Scientist: The target is a Fis family transcriptional regulator from Paraburkholderia, possibly one domain of it.
Target sequence: MLLPLPAATVRALSLESHTALAAVIAGHATAPVVNRLFKTLYLTWFLQQGMGELPETEAFRSAEAALMLCSRCVREGREWRLAEAGRVALCHILALNDHLLACAPAHCHAEATRRLRKLATSRALGASSDLP
Starting binder, our first template: MLLEQIVKLLEKVKSPEEAENILSLIEKLFKNGGFFALGGDDDDEDDEEFEKFLKDNFPDKKEREEFEKDLRELYKEYEEYFKDQ

In silico complex, binder last:
């Protein structure tokens, strides 16, 4: 309960999120890349709640909308570029994720991961994009 | 800035497949903490795949040299980003 995540784990998770967002910004989005960002987004949301912090709802809505559009365009094979508002929101989420990962007890991360897995199962998050 | 340096590297590639390969390279190198010597040194046989990767993705020698320089700069940014961990 009291132990934080190992520093190596925090660095790896942060790098994976940053590389995924960089790929989207650079115009190289793929289904796995977008799925990684959805995982980061919802994990950040659940961590924030589990640690009792105020929700950043506007940033989450904007980031989620940008990823939903990106996912749709990737599936349809359409060219697409991340709009400025989506870029700002996703950058904010990554910064928040880095902060929460650095502060979170390991059990908070484990619970957030469990909630993410449950959400993915109920919505088929990785297979059919978001369910309304 | 870490994100911007990664984007800089990826803007030099032409396809999502090439980008995925570069991201995998970055994650592997930085996770292991020491793949710094390959950028300008050809005396290791394990570098052969890295050099082939670079030639396939950056046929122009000047672009390859710029990519290798940018990769070294990215590694320095990554270390700075986490040095207080």
């Amino acid at each position: 309960m009291l132990l934080p995540l190992p520093a190596a784990t925090v660095r790896a998770l942060s790098l994976e999120s940053h590389t995924a967002l960089a790929a989207v910004i650079a115009g190289h989005a793929t289904a796995p890349v977008v799925n990684r960002l959805f995982k980061t987004l919802y994990l950040t949301w659940f961590l924030q709640q589990g640690m009792g912090e105020l929700p950043e709802t506007e940033a989450f809505r904007s980031a989620e909308a940008a990823l939903m559009l990106c996912s749709r365009c990737v599936r349809e094979g359409r060219e697409w570029r991340l709009a400025e508002a989506g870029r700002v929101a996703l950058c904010h989420i990554l910064a928040l994720n880095d902060h929460l990962l650095a502060c979170a007890p390991a059990h908070c991360h484990a619970e957030a991961t469990r909630r993410l897995r449950k959400l993915a199962t109920s919505r088929a998050l990785g297979a059919s994009s978001d369910l309304p | 800035m870490l994100l911007e340096q990664i984007v800089k590297l990826l803007e030099k590639v032409k396809s999502p497949e090439e980008a995925e390969n570069i991201l995998s390279l970055i994650e592997k190198l930085f996770k292991n903490g020491g793949f710094f010597a390959l950028g300008g040194d050809d005396d290791d046989e394990d570098d052969e795949e890295f050099e082939k990767f670079l030639k396939d993705n950056f046929p122009d020698k000047k672009e390859r040299e710029e990519f290798e320089k940018d990769l070294r700069e990215l590694y320095k940014e990554y270390e700075e980003y986490f040095k207080d961990q």
Every structure here, and every call that a change helps or hurts binding, is computed and has not been checked by measurement. Round one makes two mutations on the binder's helix 4, Tyr78Trp + Phe82Glu. What happens?

Colleague: The modelled interface deteriorates sharply, so the template stays. In the template, the binder's Tyr78 packs against the target's Leu15, and Phe82 lies against the target's Arg11 and Ser14. With both mutations the model no longer settles on a pose it trusts, so the new contacts can't be read. Swapping a greasy ring for a charged side chain at 82 may be part of the cost, but the two changes came together.

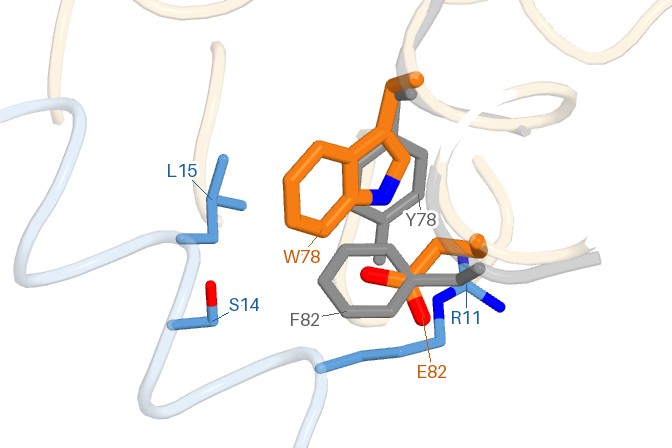
Tyr78Trp + Phe82Glu, with the old side chains in gray, the new ones in orange and the target's Arg11, Ser14 and Leu15 in blue. Only one of the repeated predictions is pictured each time, with dashes for its possible hydrogen bonds; only those that persist from model to model count as bonds in the text.

Scientist: Round two spreads over three helices: Leu2Lys on helix 1, Ile26Leu on helix 2, and Tyr78Phe + Tyr81Thr on helix 4. How does it fare?

Colleague: Much worse again in the predictions, and the template is kept. Leu2 packs on the target's His18, Ile26 makes only light contact with Leu15, Tyr78 packs on Leu15, and Tyr81 both packs on and hydrogen-bonds to Asp98. None of these can be traced in the variant, whose placement is unreliable. One likely problem is Lys2, which puts a charge where a greasy side chain was packing. Four changes at once leave the blame open.

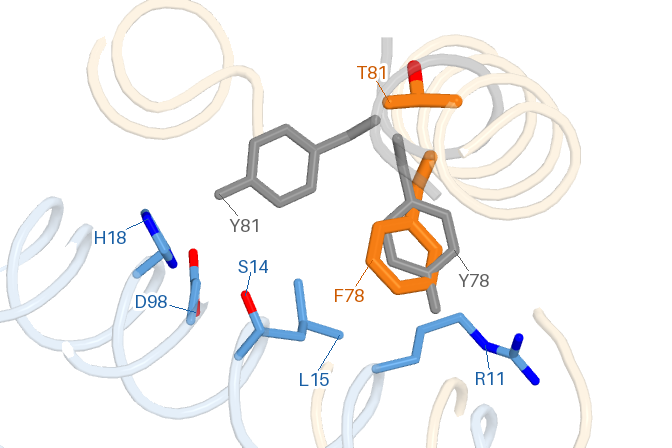
Tyr78Phe and Tyr81Thr, with the target's Arg11, Ser14, Leu15, His18 and Asp98.

Scientist: Round three pairs Val7Ile on helix 1 with Glu27Trp on helix 2. What does that do?

Colleague: The modelled interface is essentially unchanged, so the template holds. Ile7 packs on the target's Ala22 and Ile25, just as Val7 does. Glu27 packs on Leu15, hydrogen-bonds to Thr19 and forms a salt bridge with the target's Arg36. Trp27 keeps the first two and adds packing on Glu16, but the salt bridge is gone. Perhaps the larger aromatic surface roughly pays for the lost charge pair.

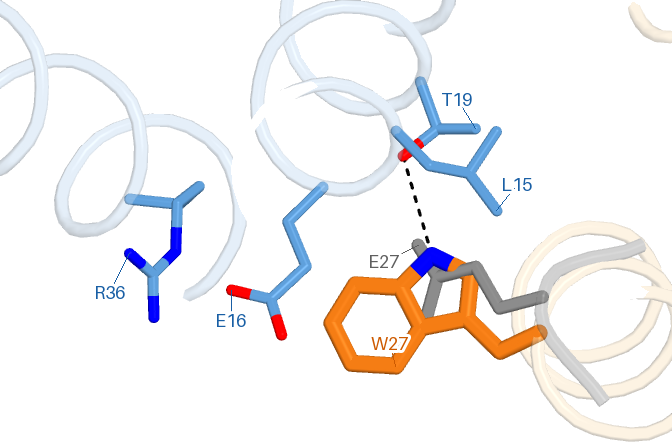
Glu27Trp, with the target's Leu15, Glu16, Thr19 and Arg36.

Scientist: Round four takes Leu3Glu + Leu10Ala on helix 1 and Phe82His on helix 4. And the result?

Colleague: A steep predicted loss; the template doesn't move. Leu3 sits among the target's His18, Leu21, Ala22 and Ile25. Leu10 packs on Ala22 and Ala23, while its backbone hydrogen-bonds to His28. Phe82 covers Arg11 and Ser14. The variant has no dependable pose. A charged glutamate in Leu3's greasy surroundings is a plausible cause, though not an isolated one.

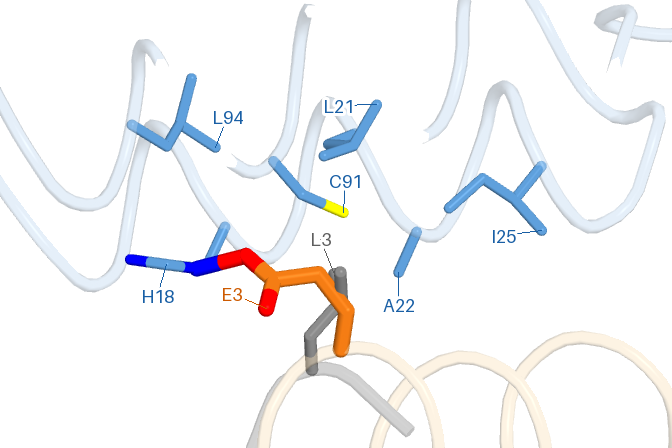
Leu3Glu, with the target's His18, Leu21, Ala22, Ile25, Cys91 and Leu94.

Scientist: Round five is Ile6Leu on helix 1 plus Tyr81His on helix 4. Where does that land?

Colleague: The modelled interface improves, and this pair becomes the new template. Leu6 packs on the target's His18, Thr19 and Ala22, exactly as Ile6 did. His81 keeps the hydrogen bond to Asp98 but gives up Tyr81's packing there. Elsewhere, the binder's Glu20 gains a hydrogen bond to Thr30, while Leu3 loses His18 and Val13 stops packing on His28. With gains and losses this mixed, the contacts don't really explain the improvement.

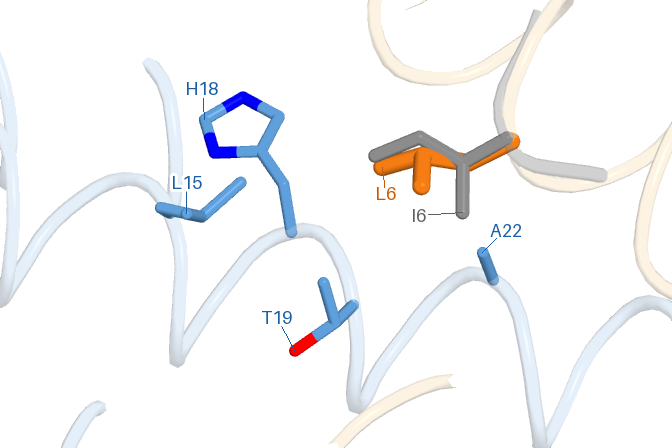
Ile6Leu, with the target's Leu15, His18, Thr19 and Ala22.

Scientist: On that template, round six tries Val13Glu + Lys14Tyr in the loop after helix 1, and Glu20Arg + Glu27Asp on helix 2. What comes of it?

Colleague: The modelled interface deteriorates badly, so round five's design remains the template. There, Val13's backbone hydrogen-bonds to the target's His28, Lys14 grazes His28, and Glu20 packs on and hydrogen-bonds to Thr30. Glu27 holds Leu15, Thr19 and Arg36, but its negative charge also lies close to the target's Glu16. Aspartate would keep that like charge, so it probably offers no relief. That alone doesn't account for so large a drop, and no trustworthy pose shows what does.

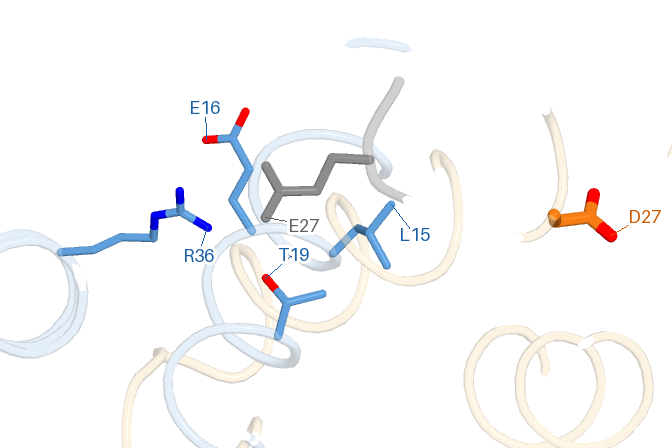
Glu27Asp, laid onto the earlier design's pose, with the target's Leu15, Glu16, Thr19 and Arg36.

Scientist: Round seven: Leu6Trp + Val7Met on helix 1, Pro16Thr on helix 2 and Tyr78Asp on helix 4. Does the template change?

Colleague: No, the predicted interface is far worse. Leu6 packs on the target's His18, Thr19 and Ala22, Val7 on Ala22 and Ile25, Pro16 on His28, and Tyr78 on Arg11 and Leu15. The model can't place the variant with confidence. Tryptophan is much bulkier than leucine and may not fit at position 6, but any of the four could be responsible.

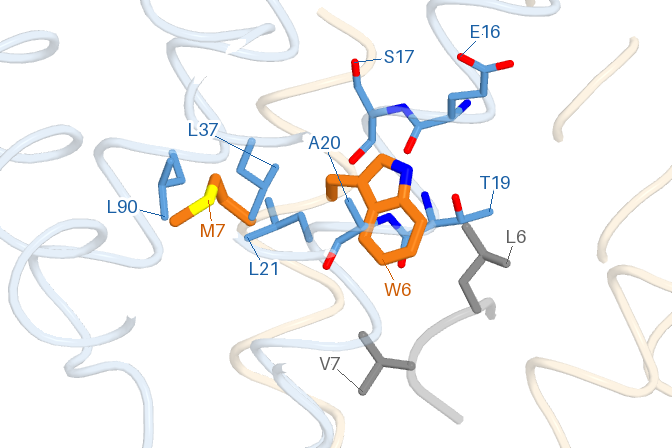
Leu6Trp and Val7Met, laid onto the earlier design's pose, with the target's Glu16, Ser17, Thr19, Ala20, Leu21, Leu37 and Leu90.

Scientist: Round eight combines Leu9Ile on helix 1 with Leu25Tyr + Glu27Asn on helix 2. What do the predictions say?

Colleague: The modelled interface improves, and the template now carries all three. Positions 9 and 25 have no lasting contact with the target before or after. Asn27 still packs on Leu15 and Glu16 and still hydrogen-bonds to Thr19. Its side chain also hydrogen-bonds to the backbone of Glu16, while the salt bridge with Arg36 disappears. Removing a negative charge from beside Glu16 may be worth more than that salt bridge, though the other two mutations could contribute.

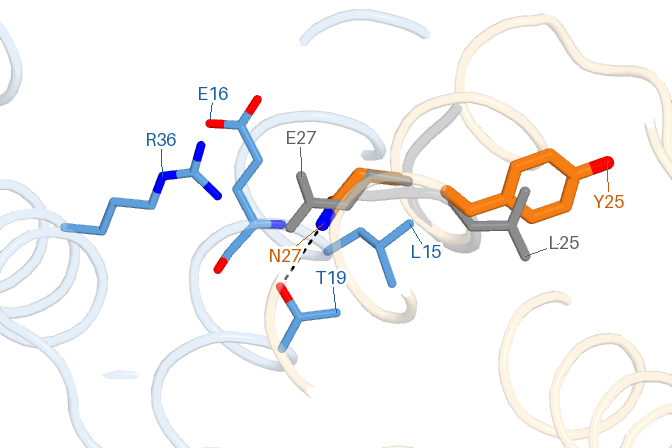
Glu27Asn and Leu25Tyr, with the target's Leu15, Glu16, Thr19 and Arg36.

Scientist: Round nine makes four changes: Glu11Lys on helix 1, Ile22Val + Leu23Ile on helix 2, and Phe35Tyr in a loop. How do they do?

Colleague: Better again in the model, so all four join the template. Lys11 packs on the target's Ala26 as Glu11 did, and Ile23 packs on Thr19 as Leu23 did. Positions 22 and 35 have no steady target contact either way. The contacts are the same on both sides of the change, so they give no reason for the gain.

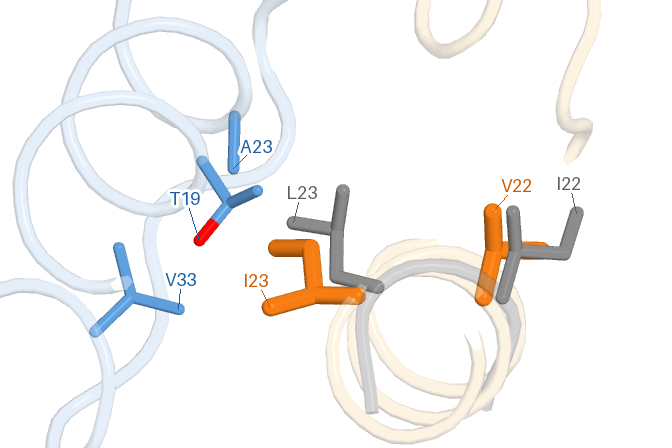
Leu23Ile and Ile22Val, with the target's Thr19, Ala23 and Val33.

Scientist: Round ten: Leu3Ile on helix 1, Lys14Pro in the loop, Glu20Arg on helix 2 and Tyr78Pro on helix 4. What happens here?

Colleague: The modelled interface deteriorates heavily, and round nine's design stays. The whole binder shifts. Position 3 leaves the target's Leu21, Ala22 and Ile25 for Leu15 and Glu16. Arg20 has no steady contact where Glu20 held Thr30, Pro78 merely brushes Lys39, and Asn27 loses its hold on Glu16 and Thr19. Proline tends to disrupt helices, so Tyr78Pro is a reasonable suspect, but not a proven one.

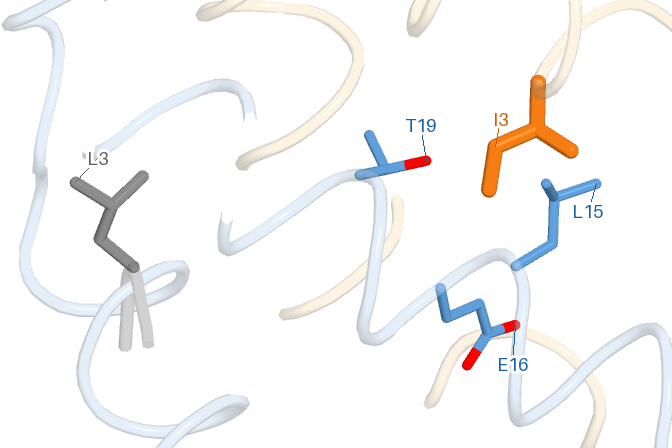
Leu3Ile, with the old binder laid onto the new pose and the target's Leu15, Glu16 and Thr19.

Scientist: Round eleven is Leu2Phe + Leu10Ala + Lys11Glu on helix 1, with Ile26Met on helix 2. Any change of template?

Colleague: None; the predicted interface is much worse. Phe2 keeps the target's His18 and adds Leu15, and Glu11 still packs on Ala26. Ala10 keeps its backbone hydrogen bond to His28 but loses the packing on Ala22 and Ala23, probably because its side chain is too small. Met26 has a looser grip on Leu15 than Ile26, and Asn27 loses its contacts with Glu16. The round doesn't separate these effects.

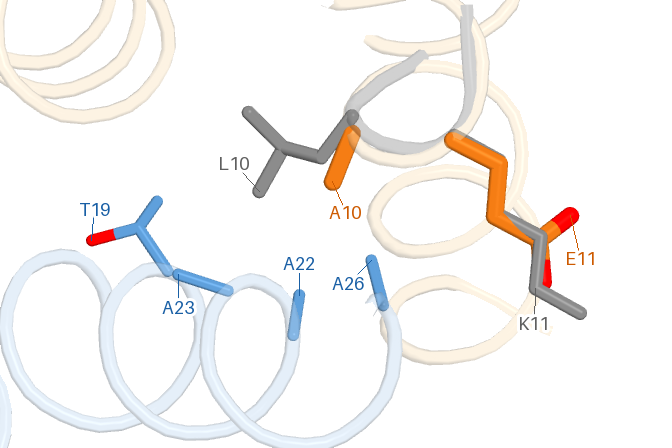
Leu10Ala and Lys11Glu, with the target's Thr19, Ala22, Ala23 and Ala26.

Scientist: Round twelve sets Phe82Leu on helix 4 beside Asp84Ser near the chain's end. Which way does it go?

Colleague: Neither way: the modelled interface holds level, and the template is kept. Leu82 still packs on the target's Arg11 but drops Ser14, and neighbouring Tyr78 lets go of Arg11. Position 84 has no steady contact before or after. Leucine is still greasy, which may be enough here.

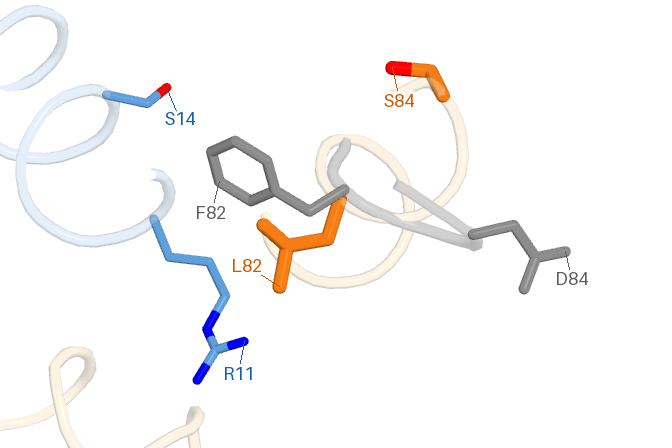
Phe82Leu and Asp84Ser, with the target's Arg11 and Ser14.

Scientist: Round thirteen: Ile23Leu on helix 2, Glu79His + His81Arg on helix 4. What is the verdict?

Colleague: The modelled interface deteriorates strongly, so the template stands. Leu23 still packs on the target's Thr19, and position 79 touches nothing steadily. Arg81 even replaces the hydrogen bond to Asp98 with a salt bridge. On paper that looks attractive, and the contacts don't explain the fall.

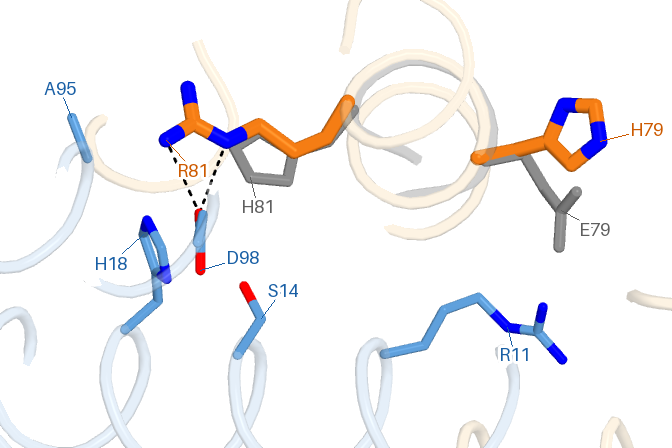
His81Arg and Glu79His, with the target's Arg11, Ser14, His18, Ala95 and Asp98.

Scientist: Round fourteen brings Asp46Glu on helix 3 together with Phe82Leu + Asp84Ser. The effect?

Colleague: No real change in the predicted interface, and no new template. Leu82 again keeps the target's Arg11 and loses Ser14, and Tyr78 again loses Arg11. The binder's Gln85 picks up packing on Asp98. Positions 46 and 84 stay clear of the target.

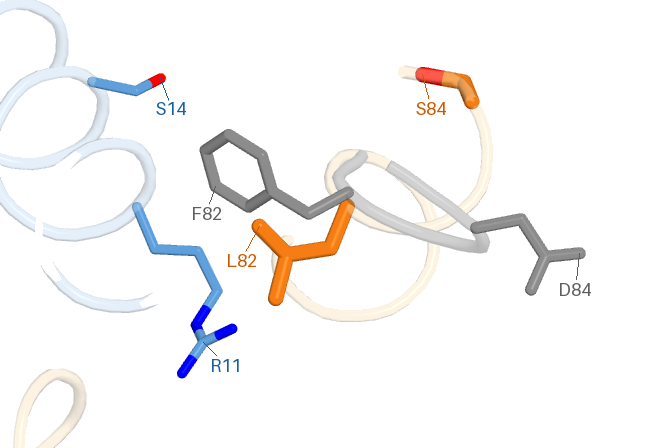
Phe82Leu and Asp84Ser, with the target's Arg11 and Ser14.

Scientist: Round fifteen has Ser24Asn on helix 2, Glu51Lys on helix 3 and Phe82Leu. How does that compare?

Colleague: It comes out level with the template, which therefore stays. Leu82 behaves as before. Asn27 packs on the target's Thr19 but loses Leu15 and the hydrogen bond to Glu16's backbone. Positions 24 and 51 make no steady contact, so the contacts don't show what offsets those losses.

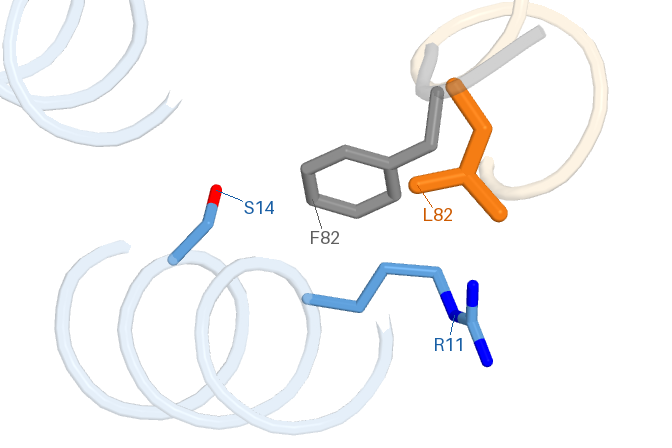
Phe82Leu, with the target's Arg11 and Ser14.

Scientist: Round sixteen works where helix 1 runs into the loop: Lys11Tyr + Val13Ser + Lys14Ser. What is the outcome?

Colleague: A large predicted deterioration; the template is unchanged. Lys11 packs on the target's Ala26, Val13's backbone hydrogen-bonds to His28, and Lys14 just reaches His28. The variant's pose is too uncertain to read. Tyrosine's bulky ring may sit poorly at position 11, but the three mutations can't be separated.

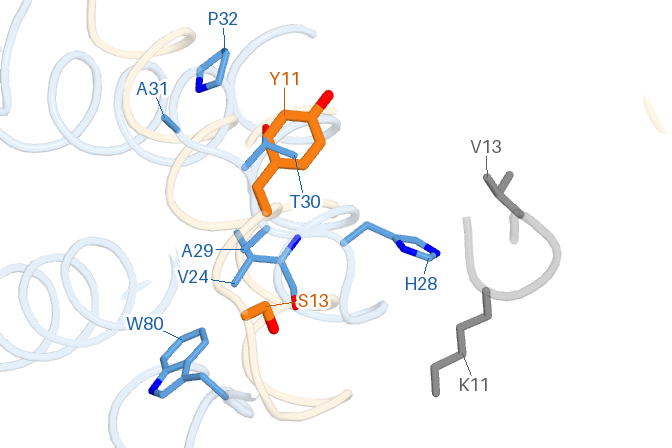
Lys11Tyr and Val13Ser, laid onto the earlier design's pose, with the target's Val24, His28, Ala29, Thr30, Ala31, Pro32 and Trp80.

Scientist: So which design is best overall?

Colleague: The one from round nine, which combines the mutations of rounds five, eight and nine. Its modelled interface is far better than the starting design's, and its pose is confident.
Best design: MLLEQLVKILKKVKSPEEAENVISYINKLFKNGGYFALGGDDDDEDDEEFEKFLKDNFPDKKEREEFEKDLRELYKEYEEHFKDQ

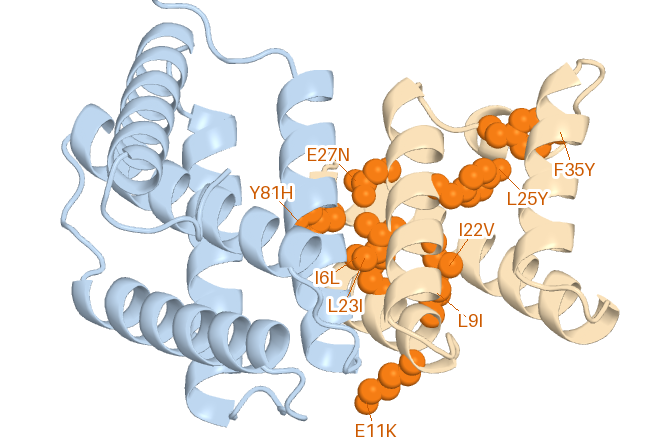
The whole final complex, with the target in pale blue, the binder in pale orange and the side chains that differ from the start as orange spheres.

Scientist: What does this target want from a binder?

Colleague: The predictions favor a greasy helix 1, with Leu2, Leu3, Leu6, Val7 and Leu10 lying along the target's His18, Leu21, Ala22, Ala23 and Ile25. Avoid charge at 2 and 3, and avoid shrinking Leu10: those changes appear only in rounds that fell, always with company.

On helix 2, position 27 favors a neutral side chain that reaches Thr19 beside Glu16. Asparagine arrived with a gain, tryptophan held level, and aspartate was in a failed round. Keep Glu20 on Thr30, since arginine there featured in two losses.

On helix 4, keep Tyr78, because all four replacements sat in losing rounds. Position 82 wants a greasy side chain: leucine held level three times, while glutamate and histidine came with losses. At 81, histidine facing Asp98 is favored over threonine or arginine, though no round tests it alone.